# Substitutions in a minibinder designed against 5-carboxymethyl-2-hydroxymuconate Delta-isomerase

The target is 5-carboxymethyl-2-hydroxymuconate Delta-isomerase from Hirschia.

Target sequence: MPNCLVEYSAPIAQHISPKQLVDTVQAAAIASDLFKPETVKTRALPFDCYTDHDGNPDFIHVTVAILPGRTPQQRQHLAQTMISNLKTLELSSTTLTVDIKDLDPAYTKTSI

Starting binder sequence: SISFDEFVDFAMRALGSTDPEERSFFSRQRFDFESFAAERGGSLSEADLREHAREMARGFAAYEAD

Predicted structure:
């Protein structure tokens, strides 16, 4: 079950809606062909206090937590798909980063 | 050298799988096969193909568990 967390500098919201950002990341995970589309979960969190990212005033950082078992090539493809989709937002002076993490074997999901 | 379509057929046979969902998943992973092959200079031994088939099977197990 992929969990996508989008962390971004708050001024990003002056240029694109947070919903648009979430939808872009959600669509990238689906387009990777690694997951059942209905299992992808995406959320975003703005930051008011942060340092410059490589000389840019803004950043978007995506963490994708996935069940283990994907190949290195699949993980690289996921990260590249994320970056490619984020580039379509055409933001300027923004550092884009993606981290792919394996979920702990104890990862548990339930509904109430 | 083996084509991607031939690899998918090989992998299903090597794994002993008749699961159409597994075949469908493998068929969407051309990028993965091509990257695997490129890292090895485009020349893949039977042992390479069997190892990659097992890797893709683990990826499918993760896909199903999602």
């Amino acid at each position: 079950m992929p969990n996508c967390l989008v962390e971004y500098s708050a001024p990003i919201a002056q240029h694109i809606s947070p919903k648009q950002l979430v939808d872009t990341v959600q669509a990238a995970a689906i387009a990777s062909d690694l997951f059942k589309p209905e299992t992808v979960k995406t959320r975003a969190l703005p930051f008011d206090c942060y340092t410059d990212h490589d000389g840019n005033p803004d950043f978007i950082h995506v963490t994708v937590a996935i069940l283990p078992g994907r190949t290195p090539q699949q993980r690289q493809h996921l990260a590249q798909t994320m970056i490619s989709n984020l580039k379509t937002l055409e933001l300027s002076s923004t550092t884009l980063t993606v981290d792919i993490k394996d979920l702990d074997p104890a990862y548990t999901k339930t509904s109430i | 050298s083996i084509s991607f379509d031939e690899f998918v057929d090989f992998a299903m046979r090597a794994l002993g799988s008749t699961d159409p969902e597994e075949r469908s998943f493998f068929s969407r992973q051309r990028f993965d096969f091509e990257s695997f092959a490129a890292e090895r200079g485009g020349s893949l031994s039977e042992a390479d193909l069997r190892e990659h088939a097992r890797e893709m099977a683990r990826g499918f197990a993760a896909y199903e568990a999602d």

All structures and outcomes here are computed predictions, and none has been tested by experiment.

Round 1. The substitution E64L, in the binder's third helix, leaves predicted binding about the same. Glutamate forms a hydrogen bond to target K36 through its backbone, and leucine keeps that bond, which may be why exchanging a charged side chain for a hydrophobic one matters so little. Binder Y63 loses its contact with target L34 at no evident cost. The starting design remains the parent sequence, the best design so far and the one on which the next round builds.

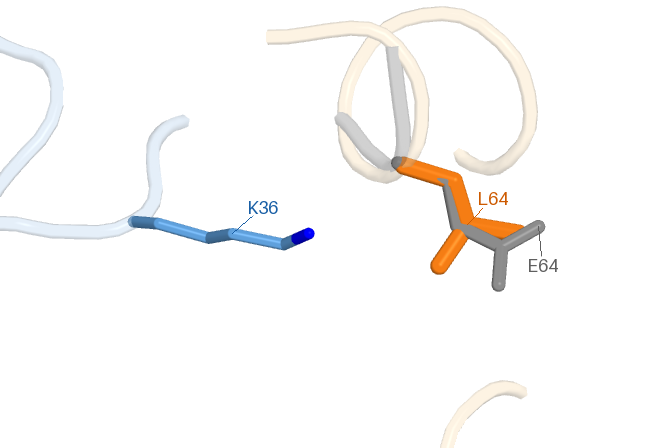
E64L beside target K36, with the old side chain in gray, the new one in orange and the target in blue. Dashes in these pictures mark polar contacts in a single prediction; a bond that most other predictions lack is treated as absent in the text.

Round 2. F31L+A62Q gives a much poorer predicted binder. In the parent sequence, F31 in the second helix lies against target Q74 and H77, and A62 in the third helix rests on target R70. The variant cannot be placed reliably on the target, so its contacts are unknown. Leucine may be a poor replacement for a flat aromatic ring, or glutamine may be too long for the space that alanine fills, but the two effects cannot be separated. Neither substitution is kept.

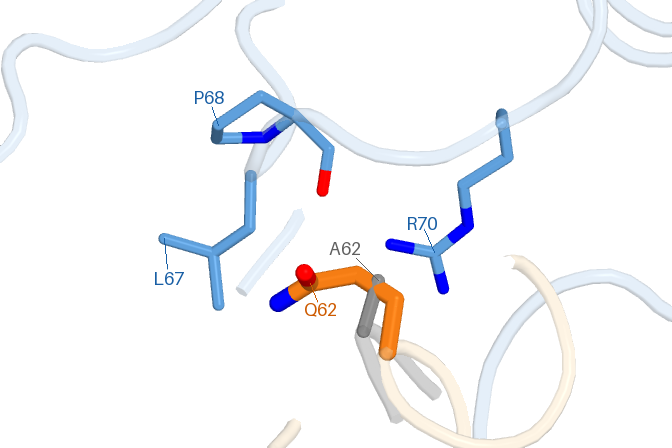
A62Q with target L67, P68 and R70.

Round 3. With F36Y in the second helix, the design is about as likely to bind as before, by the model. Phenylalanine only grazes target Q73, whereas tyrosine settles against it, and binder D32 also comes into contact with Q73. The added packing brings no clear advantage, and the parent sequence is unchanged.

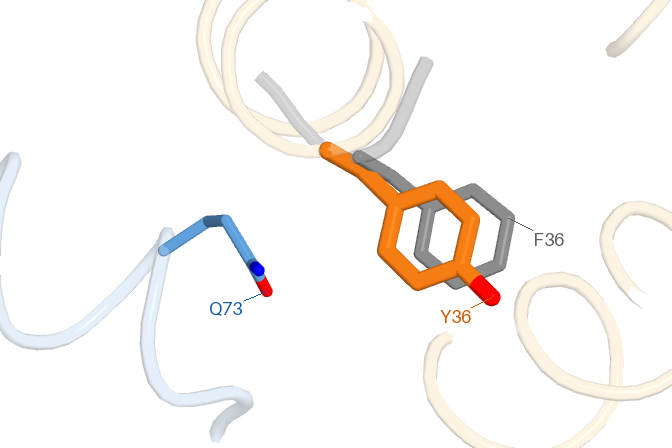
F36Y next to target Q73.

Round 4. D32K makes binding far less likely, by the model. The aspartate, in the second helix, forms a hydrogen bond with target T71 and lies against target Q74. With lysine there, no dependable arrangement of the complex emerges. Lysine reverses the charge, lengthens the side chain and replaces a hydrogen bond acceptor with a donor, any of which could spoil the fit beside T71. The binder keeps D32.

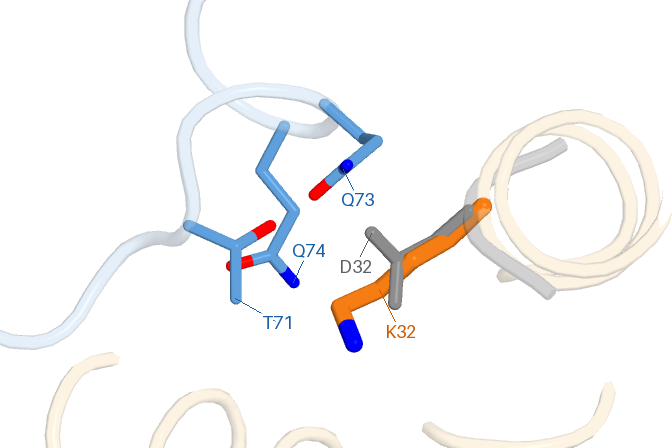
D32K among target T71, Q73 and Q74.

Round 5. The triple substitution R28Y+F31I+D66Q is a much poorer predicted binder. In the parent's second helix, R28 touches target D33, and F31 meets target Q74 and H77. D66, in the loop that ends the binder, makes a salt bridge with target R70 and lies against target M1 and T39. It also forms hydrogen bonds to the backbone of M1 and, through its own backbone, to target K109. Neutral glutamine cannot keep the salt bridge, a plausible source of harm, but the variant's position on the target is uncertain and any of the substitutions could be responsible. All are discarded.

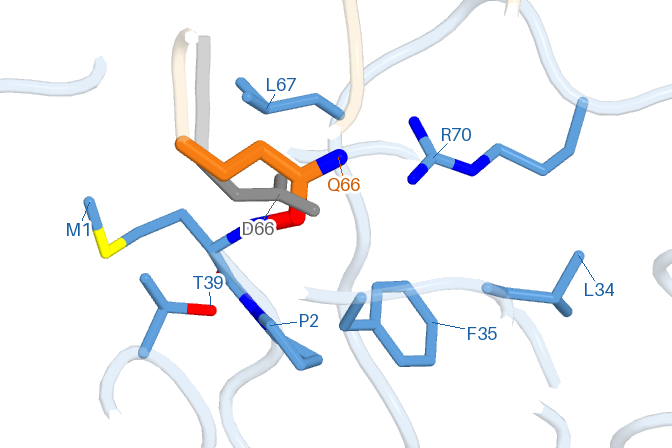
D66Q and nearby target residues, including M1, T39 and R70.

Round 6. F25Y+F36Y, both in the second helix, yields a better predicted binder. F25 rests against target L34, while Y25 instead forms a hydrogen bond with target Q74, whose amide is a natural partner for a tyrosine hydroxyl. Binder residue 36 only brushes target Q73, before and after. Since F36Y alone makes little difference in round 3, the gain probably comes from Y25. Both tyrosines enter the parent sequence.

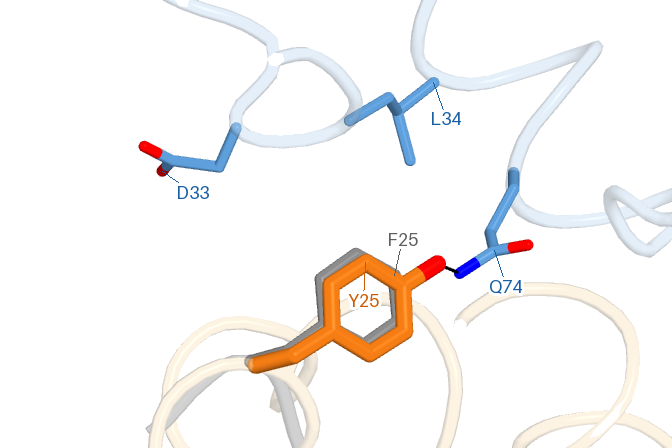
F25Y with target D33, L34 and Q74.

Round 7. By the model, F31L+R58G is far less likely to bind. It replaces the ring that lies on target Q74 and H77, along with a third-helix arginine that has only a glancing contact with target G69, and no reliable complex results. Every variant so far that lacks F31 fares badly, which suggests that the ring matters. Each carries other changes, however, and here a flexible glycine could also weaken the helix. The parent sequence stands.

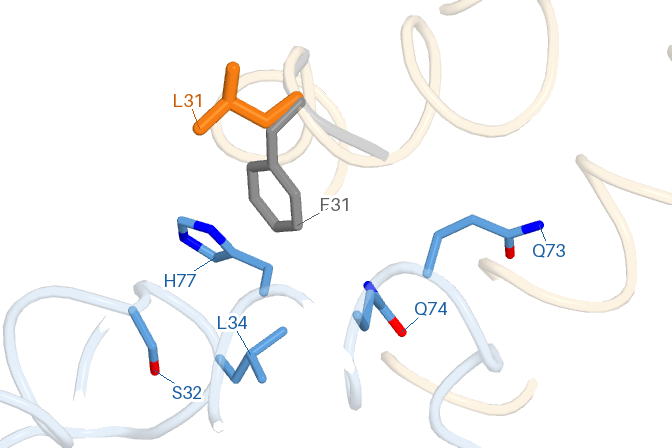
F31L near target S32, L34, Q73, Q74 and H77.

Round 8. A14V+E22M+E64L produces a better predicted binder. Binder positions 14, in the first helix, and 22, in the second, have no lasting contact with the target in either form. L64 gives up the backbone hydrogen bond to target K36 and now only skims that residue. Elsewhere, binder Y36 closes against target Q73, while binder E55 and Y63 lose their contacts with target T71 and L34, respectively. These shifts do not explain the gain. E64L alone is neutral in round 1, and the other two are not tested separately, so no single substitution can take the credit. All three are carried forward.

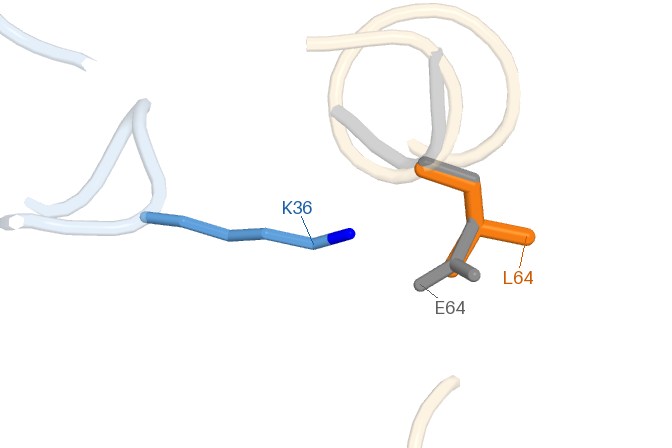
E64L alongside target K36.

Round 9. The reversion Y25F is a poorer predicted binder. Phenylalanine returns to target L34, the hydrogen bond to target Q74 disappears, and a new contact between binder D32 and target Q73 does not make up the difference. Because the two side chains differ only by a hydroxyl, this round isolates that group and supports the inference that its bond to Q74 is useful. Y25 stays.

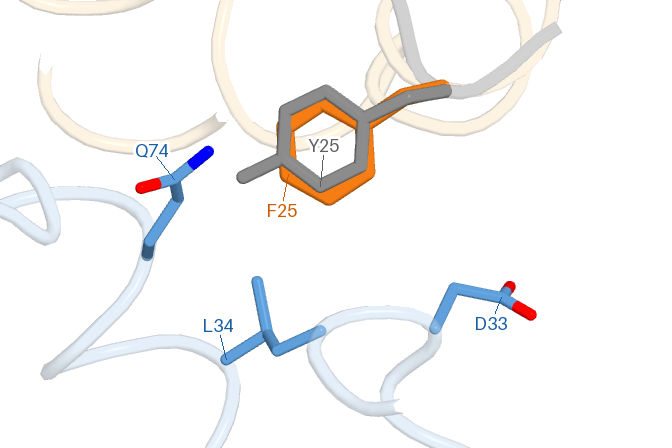
Y25F beside target D33, L34 and Q74.

Round 10. Binding becomes far less likely, by the model, with A62K+Y63Q. These neighbours in the third helix cover adjoining parts of the target, A62 against R70 and Y63 against F35 and K36. The variant has no trustworthy placement from which to read new contacts. Lysine could crowd and repel the positively charged R70, and glutamine lacks the broad ring that suits an aromatic neighbour such as F35. Either or both may account for the loss, and neither is kept.

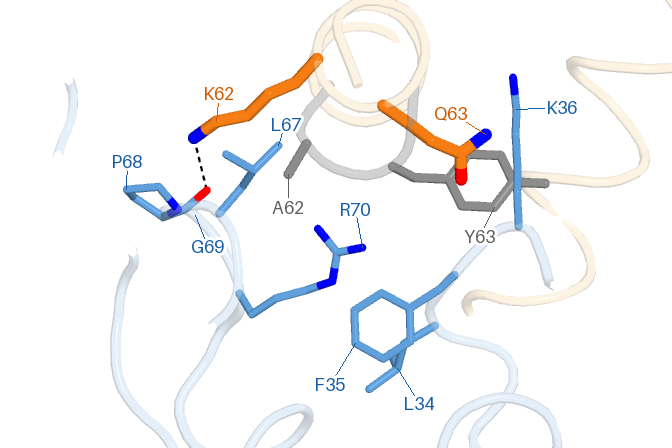
A62K+Y63Q with target residues including L34, F35, K36 and R70.

Round 11. Reverting both second-helix tyrosines, Y25F+Y36F, gives a poorer predicted binder. Binder residue 25 again trades its hydrogen bond with target Q74 for contact with target L34, whereas residue 36 lies against target Q73 with or without its hydroxyl. The outcome resembles that of Y25F alone, suggesting that the hydroxyl at 25 is the more important one. The parent sequence retains both tyrosines.

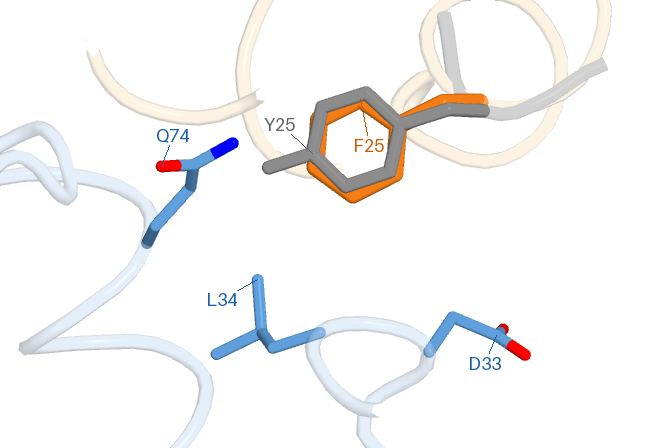
Y25F shown with target D33, L34 and Q74.

Round 12. R58Y, in the third helix, is less likely to bind, by the model. Arginine and tyrosine alike make only marginal contact with target G69, so the contacts offer no explanation. Arginine may better support the helix or suit its surface, though that is conjecture. The binder keeps R58.

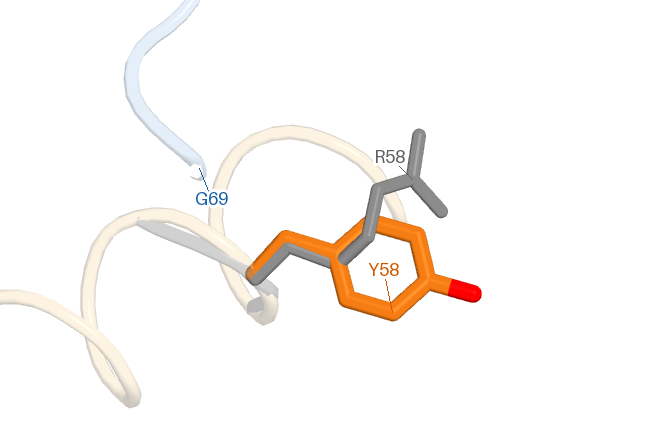
R58Y next to target G69.

Round 13. A much poorer predicted binder results from F31T+G59D. In the parent sequence, F31 lies against target H77, and G59 in the third helix joins target G69 through a hydrogen bond between their backbones. The variant's binding geometry is unresolved. Threonine is too small to replace the ring's surface, and aspartate may be hard to accommodate where the two main chains approach so closely. Their contributions cannot be told apart, and both are dropped.

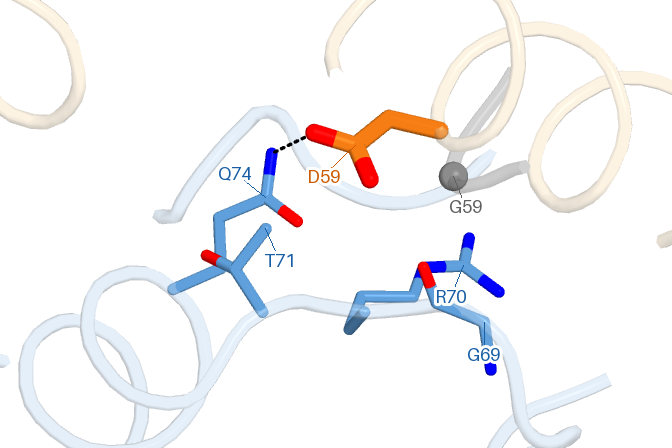
G59D among target G69, R70, T71 and Q74.

Round 14. D32Y+Y36T leaves the design far less likely to bind, by the model. Y32 spreads across target T71, Q73 and Q74 but lacks the aspartate's hydrogen bond to T71, and the shorter T36 scarcely reaches Q73. Binder R28 gains a salt bridge with target D33, while the backbone bond between binder G59 and target G69 is lost. Taken with round 4, this suggests that position 32 needs a compact hydrogen bond acceptor more than a large surface, although T36 may share the blame. The parent sequence is unchanged.

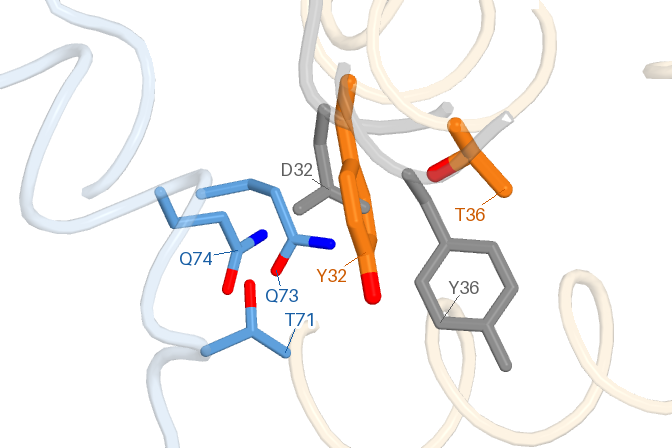
D32Y+Y36T with target T71, Q73 and Q74.

Round 15. G59S is a much better predicted binder. Serine preserves the backbone hydrogen bond with target G69 and adds a hydrogen bond to target Q74. Binder Y25 also gains contact with target L34 while keeping its own bond to Q74. The serine side chain appears small enough to leave the main chains together, yet long enough for its hydroxyl to reach the glutamine amide. S59 joins the parent sequence.

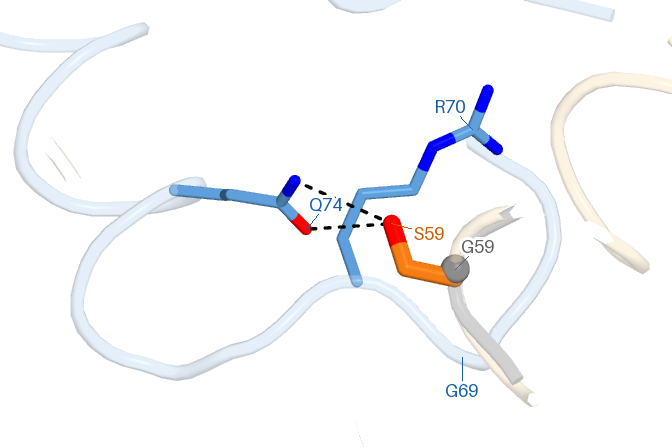
G59S beside target G69, R70 and Q74.

Round 16. With Y25D, the model makes binding far less likely. Tyrosine both rests on target L34 and bonds to target Q74, whereas aspartate holds no persistent contact with the target. It is probably too short to span this site, and its charge may be unwelcome near target D33. The milder loss with phenylalanine in round 9, though from an earlier parent, is consistent with a role for the ring as well as the hydroxyl. Y25 is retained.

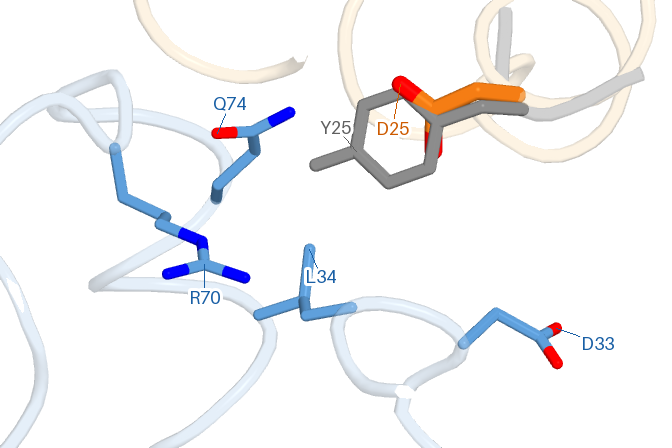
Y25D near target D33, L34, R70 and Q74.

Round 17. R58K+S59D gives a much poorer predicted binder. Lysine, like arginine, only grazes target G69. D59 forms a salt bridge and a backbone hydrogen bond with target R70, and it both touches and bonds to target Q74. However, its backbone no longer pairs with G69, and binder Y25 loses its bond to Q74. Aspartate seems to win its contacts by disturbing more valuable ones, a reading that also fits round 13, although it is never tested alone. Neither substitution is kept.

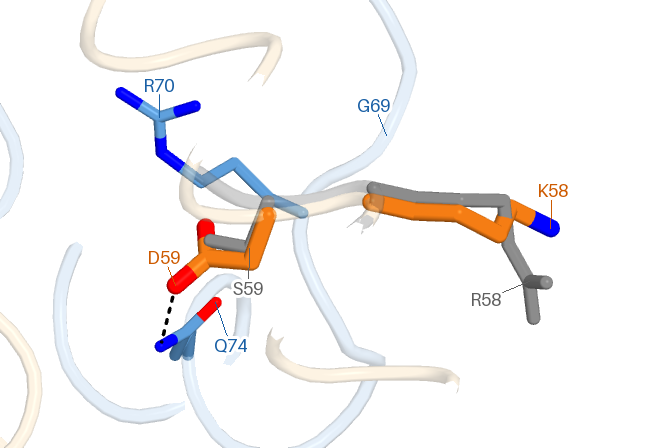
R58K+S59D with target G69, R70 and Q74.

The best design overall is the parent sequence established in round 15. It carries A14V+E22M+F25Y+F36Y+G59S+E64L, has a confidently modelled interface, and is a much better predicted binder than the starting design.

Final binder sequence: SISFDEFVDFAMRVLGSTDPEMRSYFSRQRFDFESYAAERGGSLSEADLREHAREMARSFAAYLAD

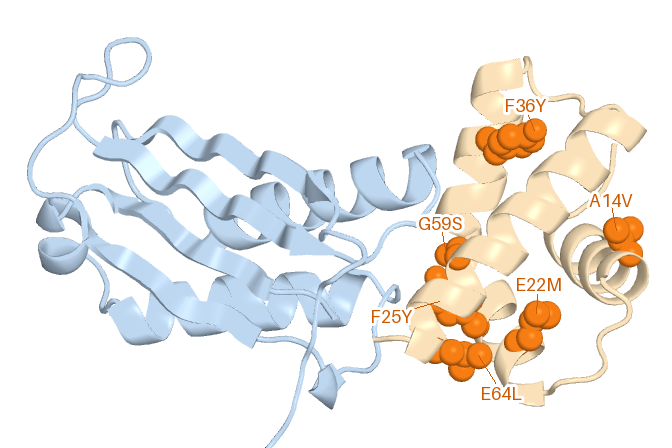
The whole final complex, with the target in pale blue, the binder in pale orange and the side chains that differ from the start as orange spheres.

The predictions favor a binder that surrounds target Q74 with hydrogen bond partners, here Y25, Q29 and S59, while holding its own backbone against target G69. The clearest preferences, each supported by a single substitution, are for a small hydroxyl-bearing serine at binder position 59, a tyrosine at 25 that reaches both target L34 and Q74, and an aspartate at 32 that bonds to target T71.

The predictions also favor keeping binder F31 against target Q74 and H77, a small A62 beside target R70, an aromatic Y63 on target L34, F35 and K36, and an acidic D66 paired with R70, although these positions are changed only in combination. Binder R28 and Q29 meet target D33, and binder S35, Y36 and E39 line target Q73, with phenylalanine or tyrosine serving about equally at 36. Binder position 64 accepts glutamate or leucine, and V14 and M22 belong to a favorable set of substitutions for reasons the contacts do not reveal.

By the model, the binder should avoid aspartate or phenylalanine at 25, lysine at 32 and tyrosine at 58, and probably also a bulky ring at 32, aspartate at 59 and loss of the ring at 31. Added contacts, even salt bridges, are not favored in the variants that lose the backbone bond to target G69.